Substitutions in a minibinder against a bacterial response regulatory domain-containing protein

The target was a bacterial response regulatory domain-containing protein: MAEGEKRVVVVDDSATQCAAFRKFLEERYPGRVRVETYTDPKQALQALGSDVHLLLLDWEMPEMDGKVVLEEAVMRGVNPKRIIVTSAHPADRLHEVFDTTGCLCVIEKNEPEQQAAFLQILDSIMRR

The starting binder was: SREIEALLQSFIDLVGNATMAEIEARKDDYKARLPEDLAILISAITTLIKGAGPRQRQEYAKNMIEMSLN

A model of the two together, with the target as the first chain:
């Protein structure tokens, strides 16, 4: 009953990236996470709710504006302080786009300092 | 503790009112006065807010700190 597994949802149109996040999360937090991945944001939105402990949301998705996905996730009950937006490109203008939604932060996926900061934030979220 | 909470609020205020250069210059003083896990969080926040405007920086810092304390 009180398993302590935390629901982590990854929304990224790259199946390779989804698989990488799943493997990384399951290896770092064995027995502590339930990872769900979606390459289609419309399917992800159907599954989102207030029980989502962490949402990793990719900015570069061709089918839906990342801001629209984030706003809809919040309307479905996802705590915006549990949403991390990820991007493969420099994120300096992205902060302004997501300012009004209150997401936790924006991470540039391929920048080493950002990756290190991401790990530190992730550990804090998973600690509680 | 009240001292730790006051220090974290001071950092949130710094982040919202100072330049990145000032934040970087003062971050080690905050880190030295906090428990290790919070000191690490200060480093992560400072890294993640680069490029954001002062209001976004303060909001991000506040959210990350509150998340860590709860």
């Amino acid at each position: 009953m009180a398993e302590g597994e935390k629901r982590v949802v990854v929304v990224d149109d790259s199946a390779t990236q989804c698989a990488a996040f799943r493997k990384f999360l399951e290896e770092r937090y064995p027995g502590r996470v339930r990872v769900e991945t979606y390459t289609d944001p419309k399917q992800a939105l159907q599954a989102l709710g207030s029980d989502v402990h962490l949402l990793l949301l990719d900015w570069e998705m061709p089918e839906m504006d990342g801001k629209v996905v984030l706003e809809e996730a919040v309307m479905r009950g996802v705590n915006p302080k549990r949403i991390i937006v990820t991007s493969a490109h420099p994120a300096d203008r992205l902060h302004e786009v997501f300012d009004t939604t209150g997401c936790l932060c924006v991470i540039e996926k391929n920048e080493p300092e950002q990756q290190a900061a991401f790990l530190q934030i992730l550990d804090s979220i998973m600690r509680r | 503790s009240r001292e730790i909470e006051a220090l974290l609020q001071s950092f949130i205020d710094l982040v919202g009112n100072a330049t990145m250069a000032e934040i970087e210059a003062r971050k080690d003083d905050y880190k030295a006065r906090l428990p290790e896990d919070l000191a690490i969080l200060i480093s992560a926040i400072t890294t993640l807010i680069k490029g954001a405007g002062p209001r976004q920086r303060q909001e991000y810092a506040k959210n990350m700190i509150e998340m860590s304390l709860n």

All structures and binding effects described here were computed, and none was tested by experiment.

Met64→Ile, in the binder's fourth helix, was predicted to stabilize the complex greatly. Methionine had lain against target Leu104, Cys105 and Ile121, and isoleucine kept Leu104 and Ile121. Binder Leu41 also settled against target Ile121 and Ser124, while binder Ser68 lost its hydrogen bond to Ser124. A less flexible, branched side chain probably suited this hydrophobic patch. The mutant became the current lead.

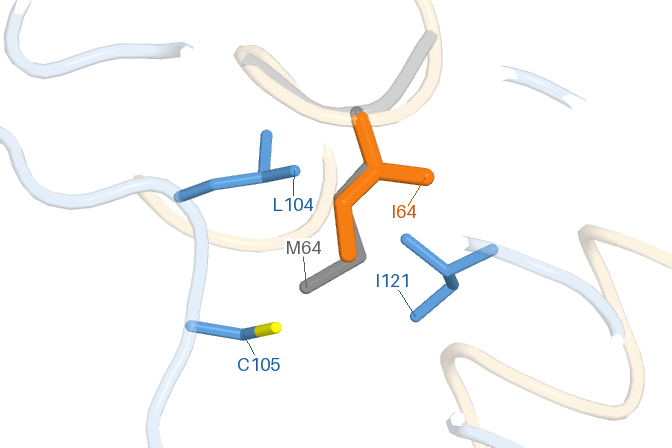
Met64→Ile beside target Leu104, Cys105 and Ile121, with the old side chain gray, the new one orange and target residues blue. The close-ups each come from a single predicted structure, whose polar contacts are dashed; some don't hold up in repeat predictions, and the text doesn't count them.

Leu48→Glu, in the third helix, strongly destabilized the modeled complex. Leucine had sat among target Cys105, Ile107, Ala117 and Ile121, whereas the mutant could not be placed reliably on the target. Burying a charge among these nonpolar groups was probably too costly, and leucine stayed.

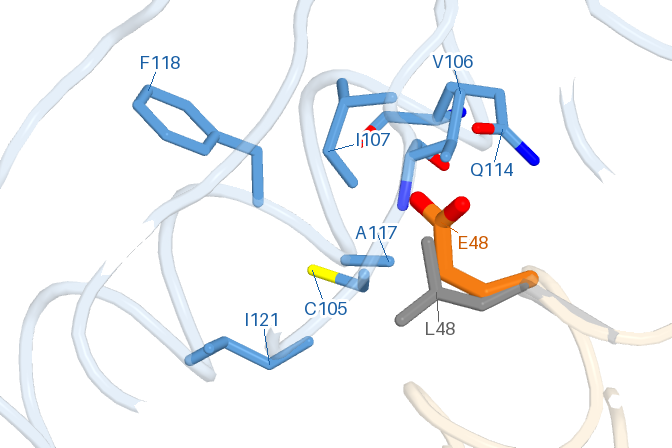
Leu48→Glu overlaid on the lead's pose, near target Cys105, Ile107, Ala117 and Ile121.

Met67→Val, in the fourth helix, left predicted stability about the same. Methionine had rested on target Ser124 and Ile125, while valine only grazed Lys81, Leu104 and Ile125. New polar contacts, including a salt bridge from binder Asp37 to target Arg127, may have offset the looser packing. The substitution was not adopted.

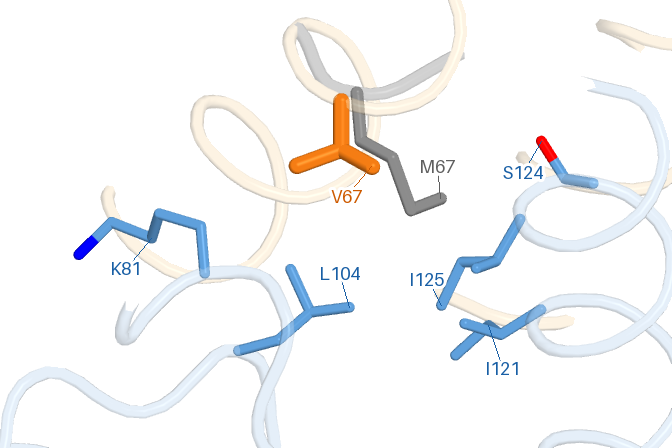
Met67→Val with target Lys81, Leu104, Ser124 and Ile125.

Together, Ala44→Val, Leu48→Tyr, Arg55→Phe and Tyr60→Val were predicted to destabilize the complex severely, and no dependable binding arrangement emerged. In the lead, Ala44 and Leu48 had both faced target Ala117 and Ile121, Arg55 had paired with target Asp99, and Tyr60 had hydrogen-bonded to target His95. Crowding and lost polar contacts were both plausible causes, which this discarded mutant could not separate.

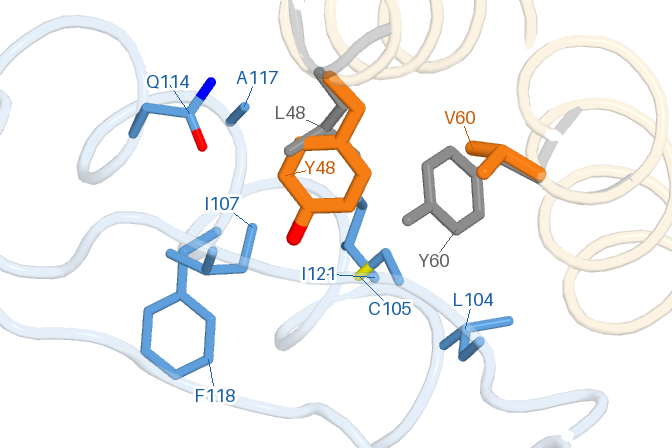
Leu48→Tyr and Tyr60→Val overlaid on the lead's pose, near target Leu104, Cys105, Ile107 and Ile121.

Leu48→Thr gave a clear predicted stabilization. Of leucine's partners on the target, threonine kept only Ile107, and binder Leu41 lost touch with target Ser124, so the contacts did not explain the gain. Perhaps a small, uncharged residue was easier to accommodate here than leucine or glutamate. This mutant became the current lead.

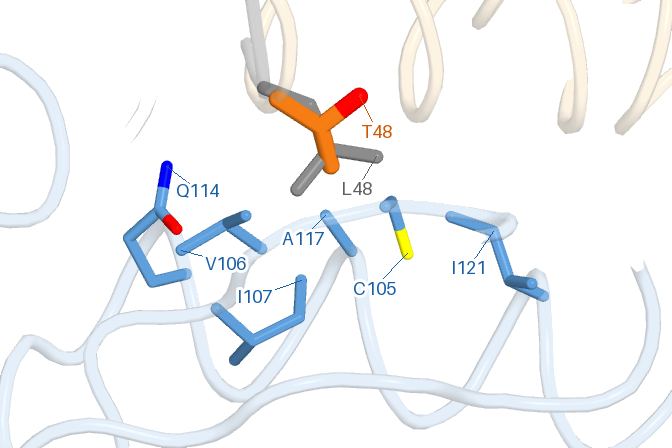
Leu48→Thr with target Cys105, Ile107, Ala117 and Ile121.

Ile49→Phe, Glu59→Lys, Met67→Val and Ser68→Phe were jointly predicted to stabilize the complex. Phe49, in the third helix, had no lasting target contact, like the isoleucine before it. In the fourth helix, Glu59 had been close to the like charge of target Asp99, and lysine instead hydrogen-bonded to that residue's backbone. Met67, which in this lead lay against target Lys81 and Arg82, gave way to a valine on Ser124 and Ile125. Position 68 exchanged a backbone hydrogen bond with target Arg128 for one with Arg127, and its new ring covered Ser124 and Arg127. Both charge relief and added packing may have helped, and all four substitutions were carried forward.

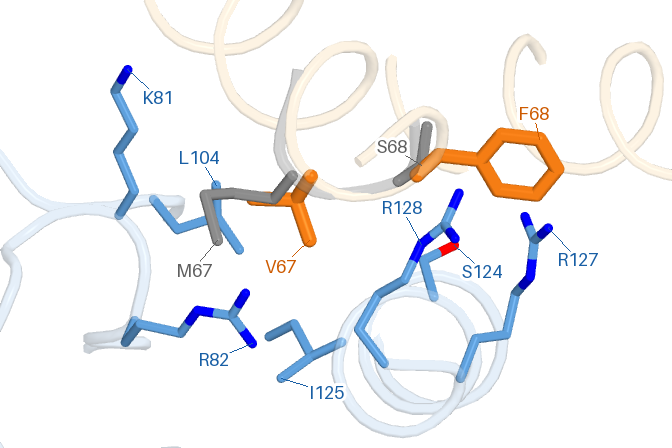
Met67→Val and Ser68→Phe with target Lys81, Arg82, Ser124, Ile125, Arg127 and Arg128.

The reversion Val67→Met destabilized the modeled complex. Methionine kept target Ile125 but traded Ser124 for Leu104. Valine therefore contributed in this lead and was retained. Since it had made little difference earlier, its value apparently depended on the surrounding substitutions.

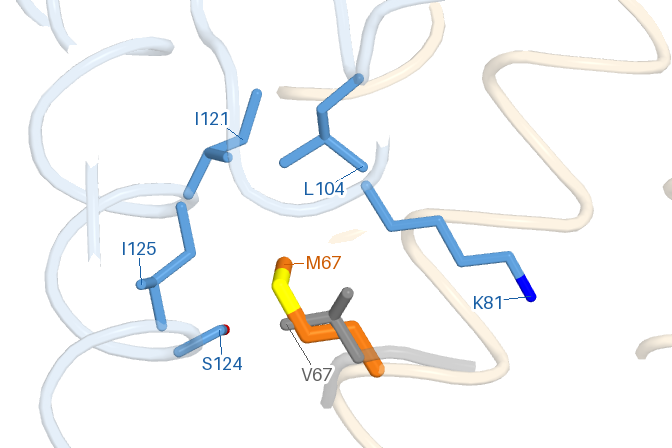
Val67→Met with target Leu104, Ser124 and Ile125.

A mutant combining Lys50→Glu, Ile64→Phe, Val67→Ala and Leu69→Thr was predicted to destabilize the complex greatly. Lys50, in the loop between the third and fourth helices, had touched target Asp92 and formed a salt bridge with Glu108. Glutamate lost both, as expected beside acidic residues, and kept only a backbone hydrogen bond to target His95. Ala67 gave up the packing on target Ser124 and Ile125, while positions 64 and 69 kept their partners. The charge reversal was a likely but unproven cause, and the lead stood.

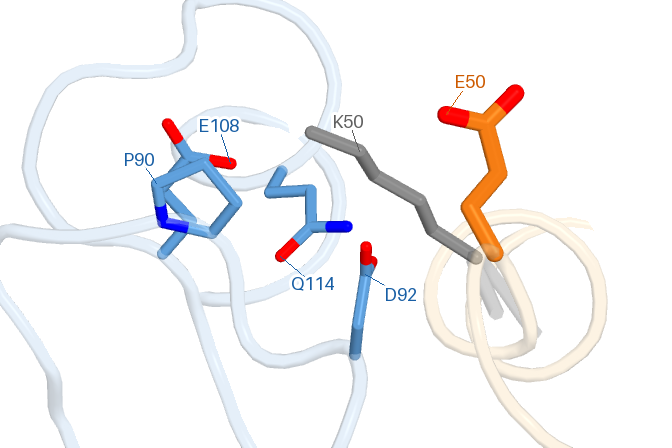
Lys50→Glu with target Pro90, Asp92, Glu108 and Gln114.

Leu41→Ile, Gly51→Leu, Ala52→Val and Leu69→Ile brought a large predicted destabilization, leaving the binder without a credible placement. Leu41 and Leu69 had only brushed the target, while in the loop Gly51 had skimmed target Asp92 and His95, and Ala52 had rested on His95. Larger residues may have crowded or reshaped that loop, though no substitution was isolated. None was kept.

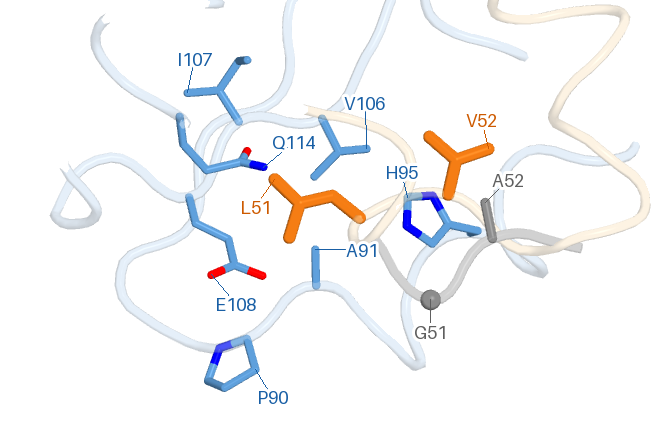
Gly51→Leu and Ala52→Val overlaid on the lead's pose, near target Pro90, His95 and Glu108.

Ala52→His was predicted to destabilize the complex strongly. Histidine still lay against target His95, and both it and binder Gly51 gained backbone hydrogen bonds to that residue. However, binder Lys50 and Tyr60 lost their own hydrogen bonds to His95. The bulkier residue seemed to disturb a more favorable network, so alanine stayed.

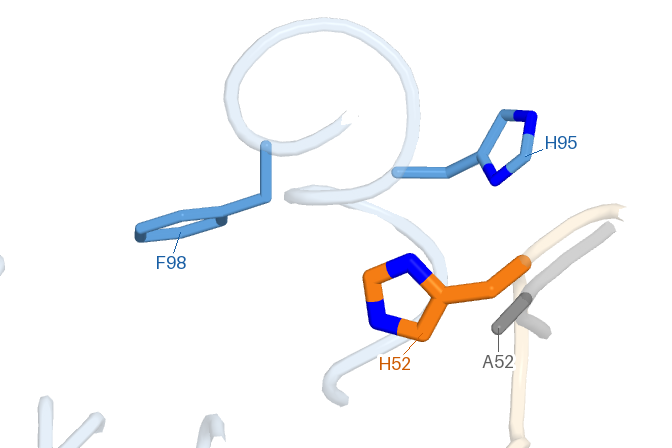
Ala52→His with target His95 and Phe98.

With Ala44→Val alone, the modeled complex was greatly destabilized. Valine kept alanine's contacts with target Ala117 and Gln120 and added Ile121, but binder Ile40 lost target Gln120, and binder Phe68 no longer rested on target Arg127. The extra bulk probably shifted the third helix against the target helix it faced. The lead was unchanged.

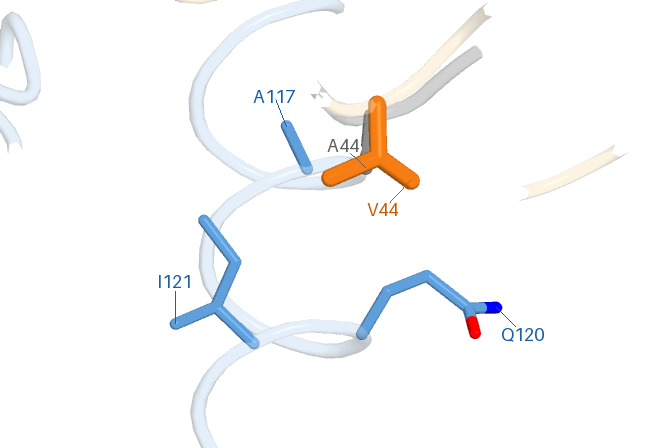
Ala44→Val with target Ala117, Gln120 and Ile121.

Ile64→Gln was predicted to be severely destabilizing. Isoleucine had covered target Leu104 and Ile121, and with glutamine no trustworthy bound structure was found. A polar amide presumably lacked hydrogen-bond partners on that hydrophobic patch, and isoleucine was retained.

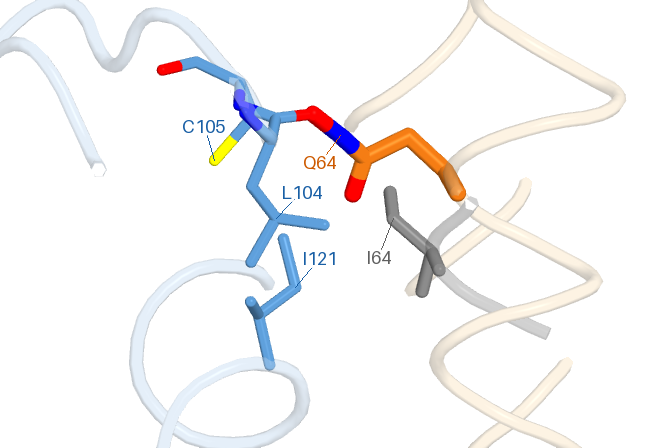
Ile64→Gln with target Leu104, Cys105 and Ile121.

Arg55→Val, in the fourth helix, had essentially no effect on predicted stability. In the current lead arginine only just reached target Asp99, so little was lost when valine made no persistent contact. The substitution was set aside.

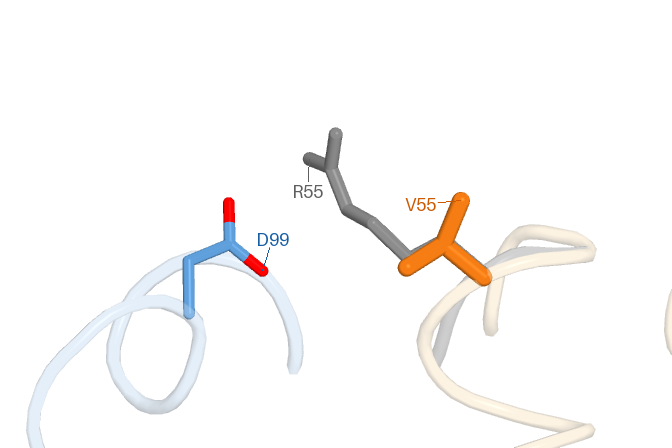
Arg55→Val with target Asp99.

Phe68→Leu sharply destabilized the computed complex. Leucine lost the ring's packing against target Ser124 and Arg127, and the backbone hydrogen bond moved from Arg127 to Arg128. A broad aromatic face seemed to matter more than hydrophobicity alone, and phenylalanine stayed.

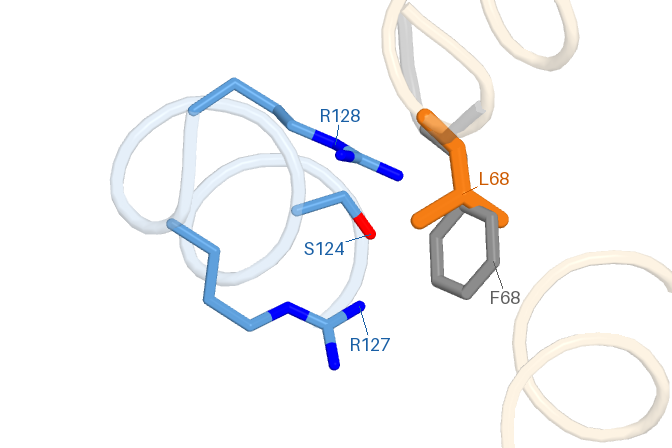
Phe68→Leu with target Ser124, Arg127 and Arg128.

Lys59→Arg was predicted to be roughly neutral. A salt bridge with target Asp99 replaced lysine's hydrogen bond to the backbone of the same residue. Either positive side chain appeared to serve, and the lead kept lysine.

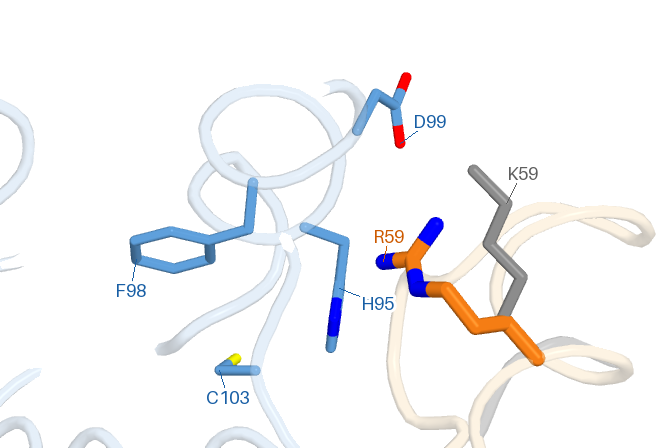
Lys59→Arg with target His95, Phe98, Asp99 and Cys103.

Arg55→Gln neither stabilized nor destabilized the modeled complex appreciably. Like valine, glutamine gave up the faint contact with target Asp99, again suggesting a peripheral position. Arginine remained.

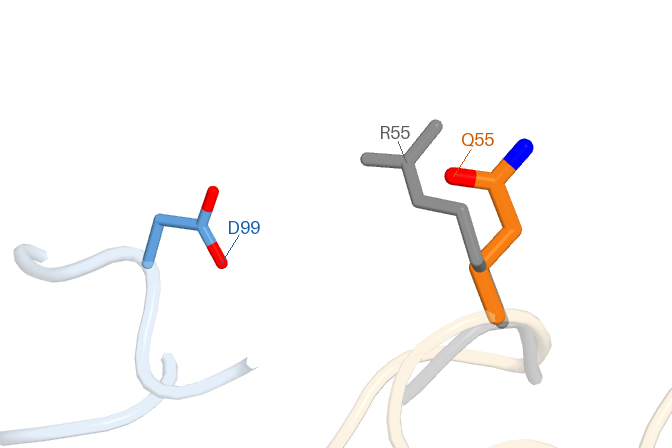
Arg55→Gln with target Asp99.

After Glu66→Asp, in the fourth helix, predicted stability was much as before. The shorter acid preserved the salt bridge with target Lys81, so side-chain length seemed unimportant. The current lead was retained.

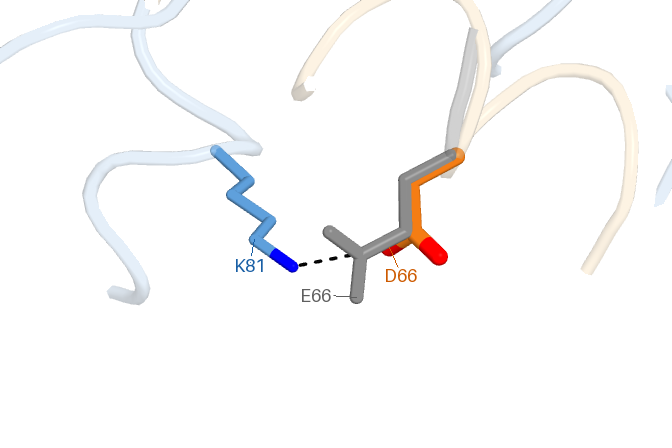
Glu66→Asp with target Lys81.

The best design overall carried Leu48→Thr, Ile49→Phe, Glu59→Lys, Met64→Ile, Met67→Val and Ser68→Phe. Its interface was modeled with confidence, and its complex was predicted to be far more stable than the starting one.

Its sequence was: SREIEALLQSFIDLVGNATMAEIEARKDDYKARLPEDLAILISAITTTFKGAGPRQRQKYAKNIIEVFLN

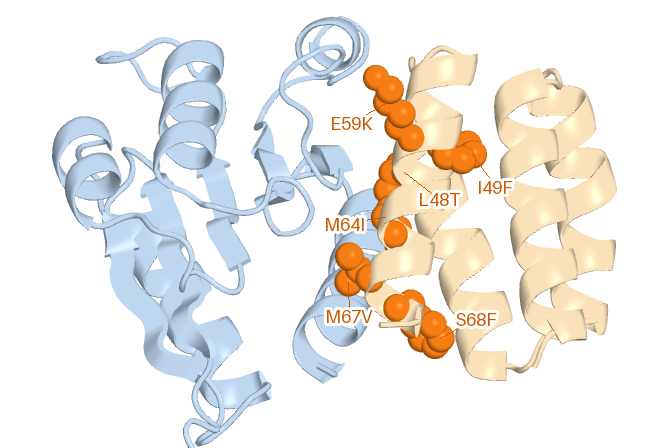
The whole final complex, with the target pale blue, the binder pale orange and the substituted side chains as orange spheres.

Taken together, the predictions favored a binder with nonpolar packing along its fourth helix: isoleucine at 64 on target Leu104 and Ile121, phenylalanine at 68 across Ser124 and Arg127, and, in that setting, valine at 67 against Ser124 and Ile125. They favored small residues at close approaches, namely alanine at 44 facing target Ala117, threonine at 48 near Cys105 and alanine at 52 on His95.

The favored polar contacts, less cleanly isolated, joined binder Lys50 to target Glu108, Tyr60 to target His95, a positive residue at 59 to target Asp99 and an acid at 66 to target Lys81. Binder position 55 tolerated both valine and glutamine. The predictions argued against an acid at 48, a polar amide at 64, extra bulk at 44 or 52, loss of the ring at 68 and, more tentatively, a negative charge at 50.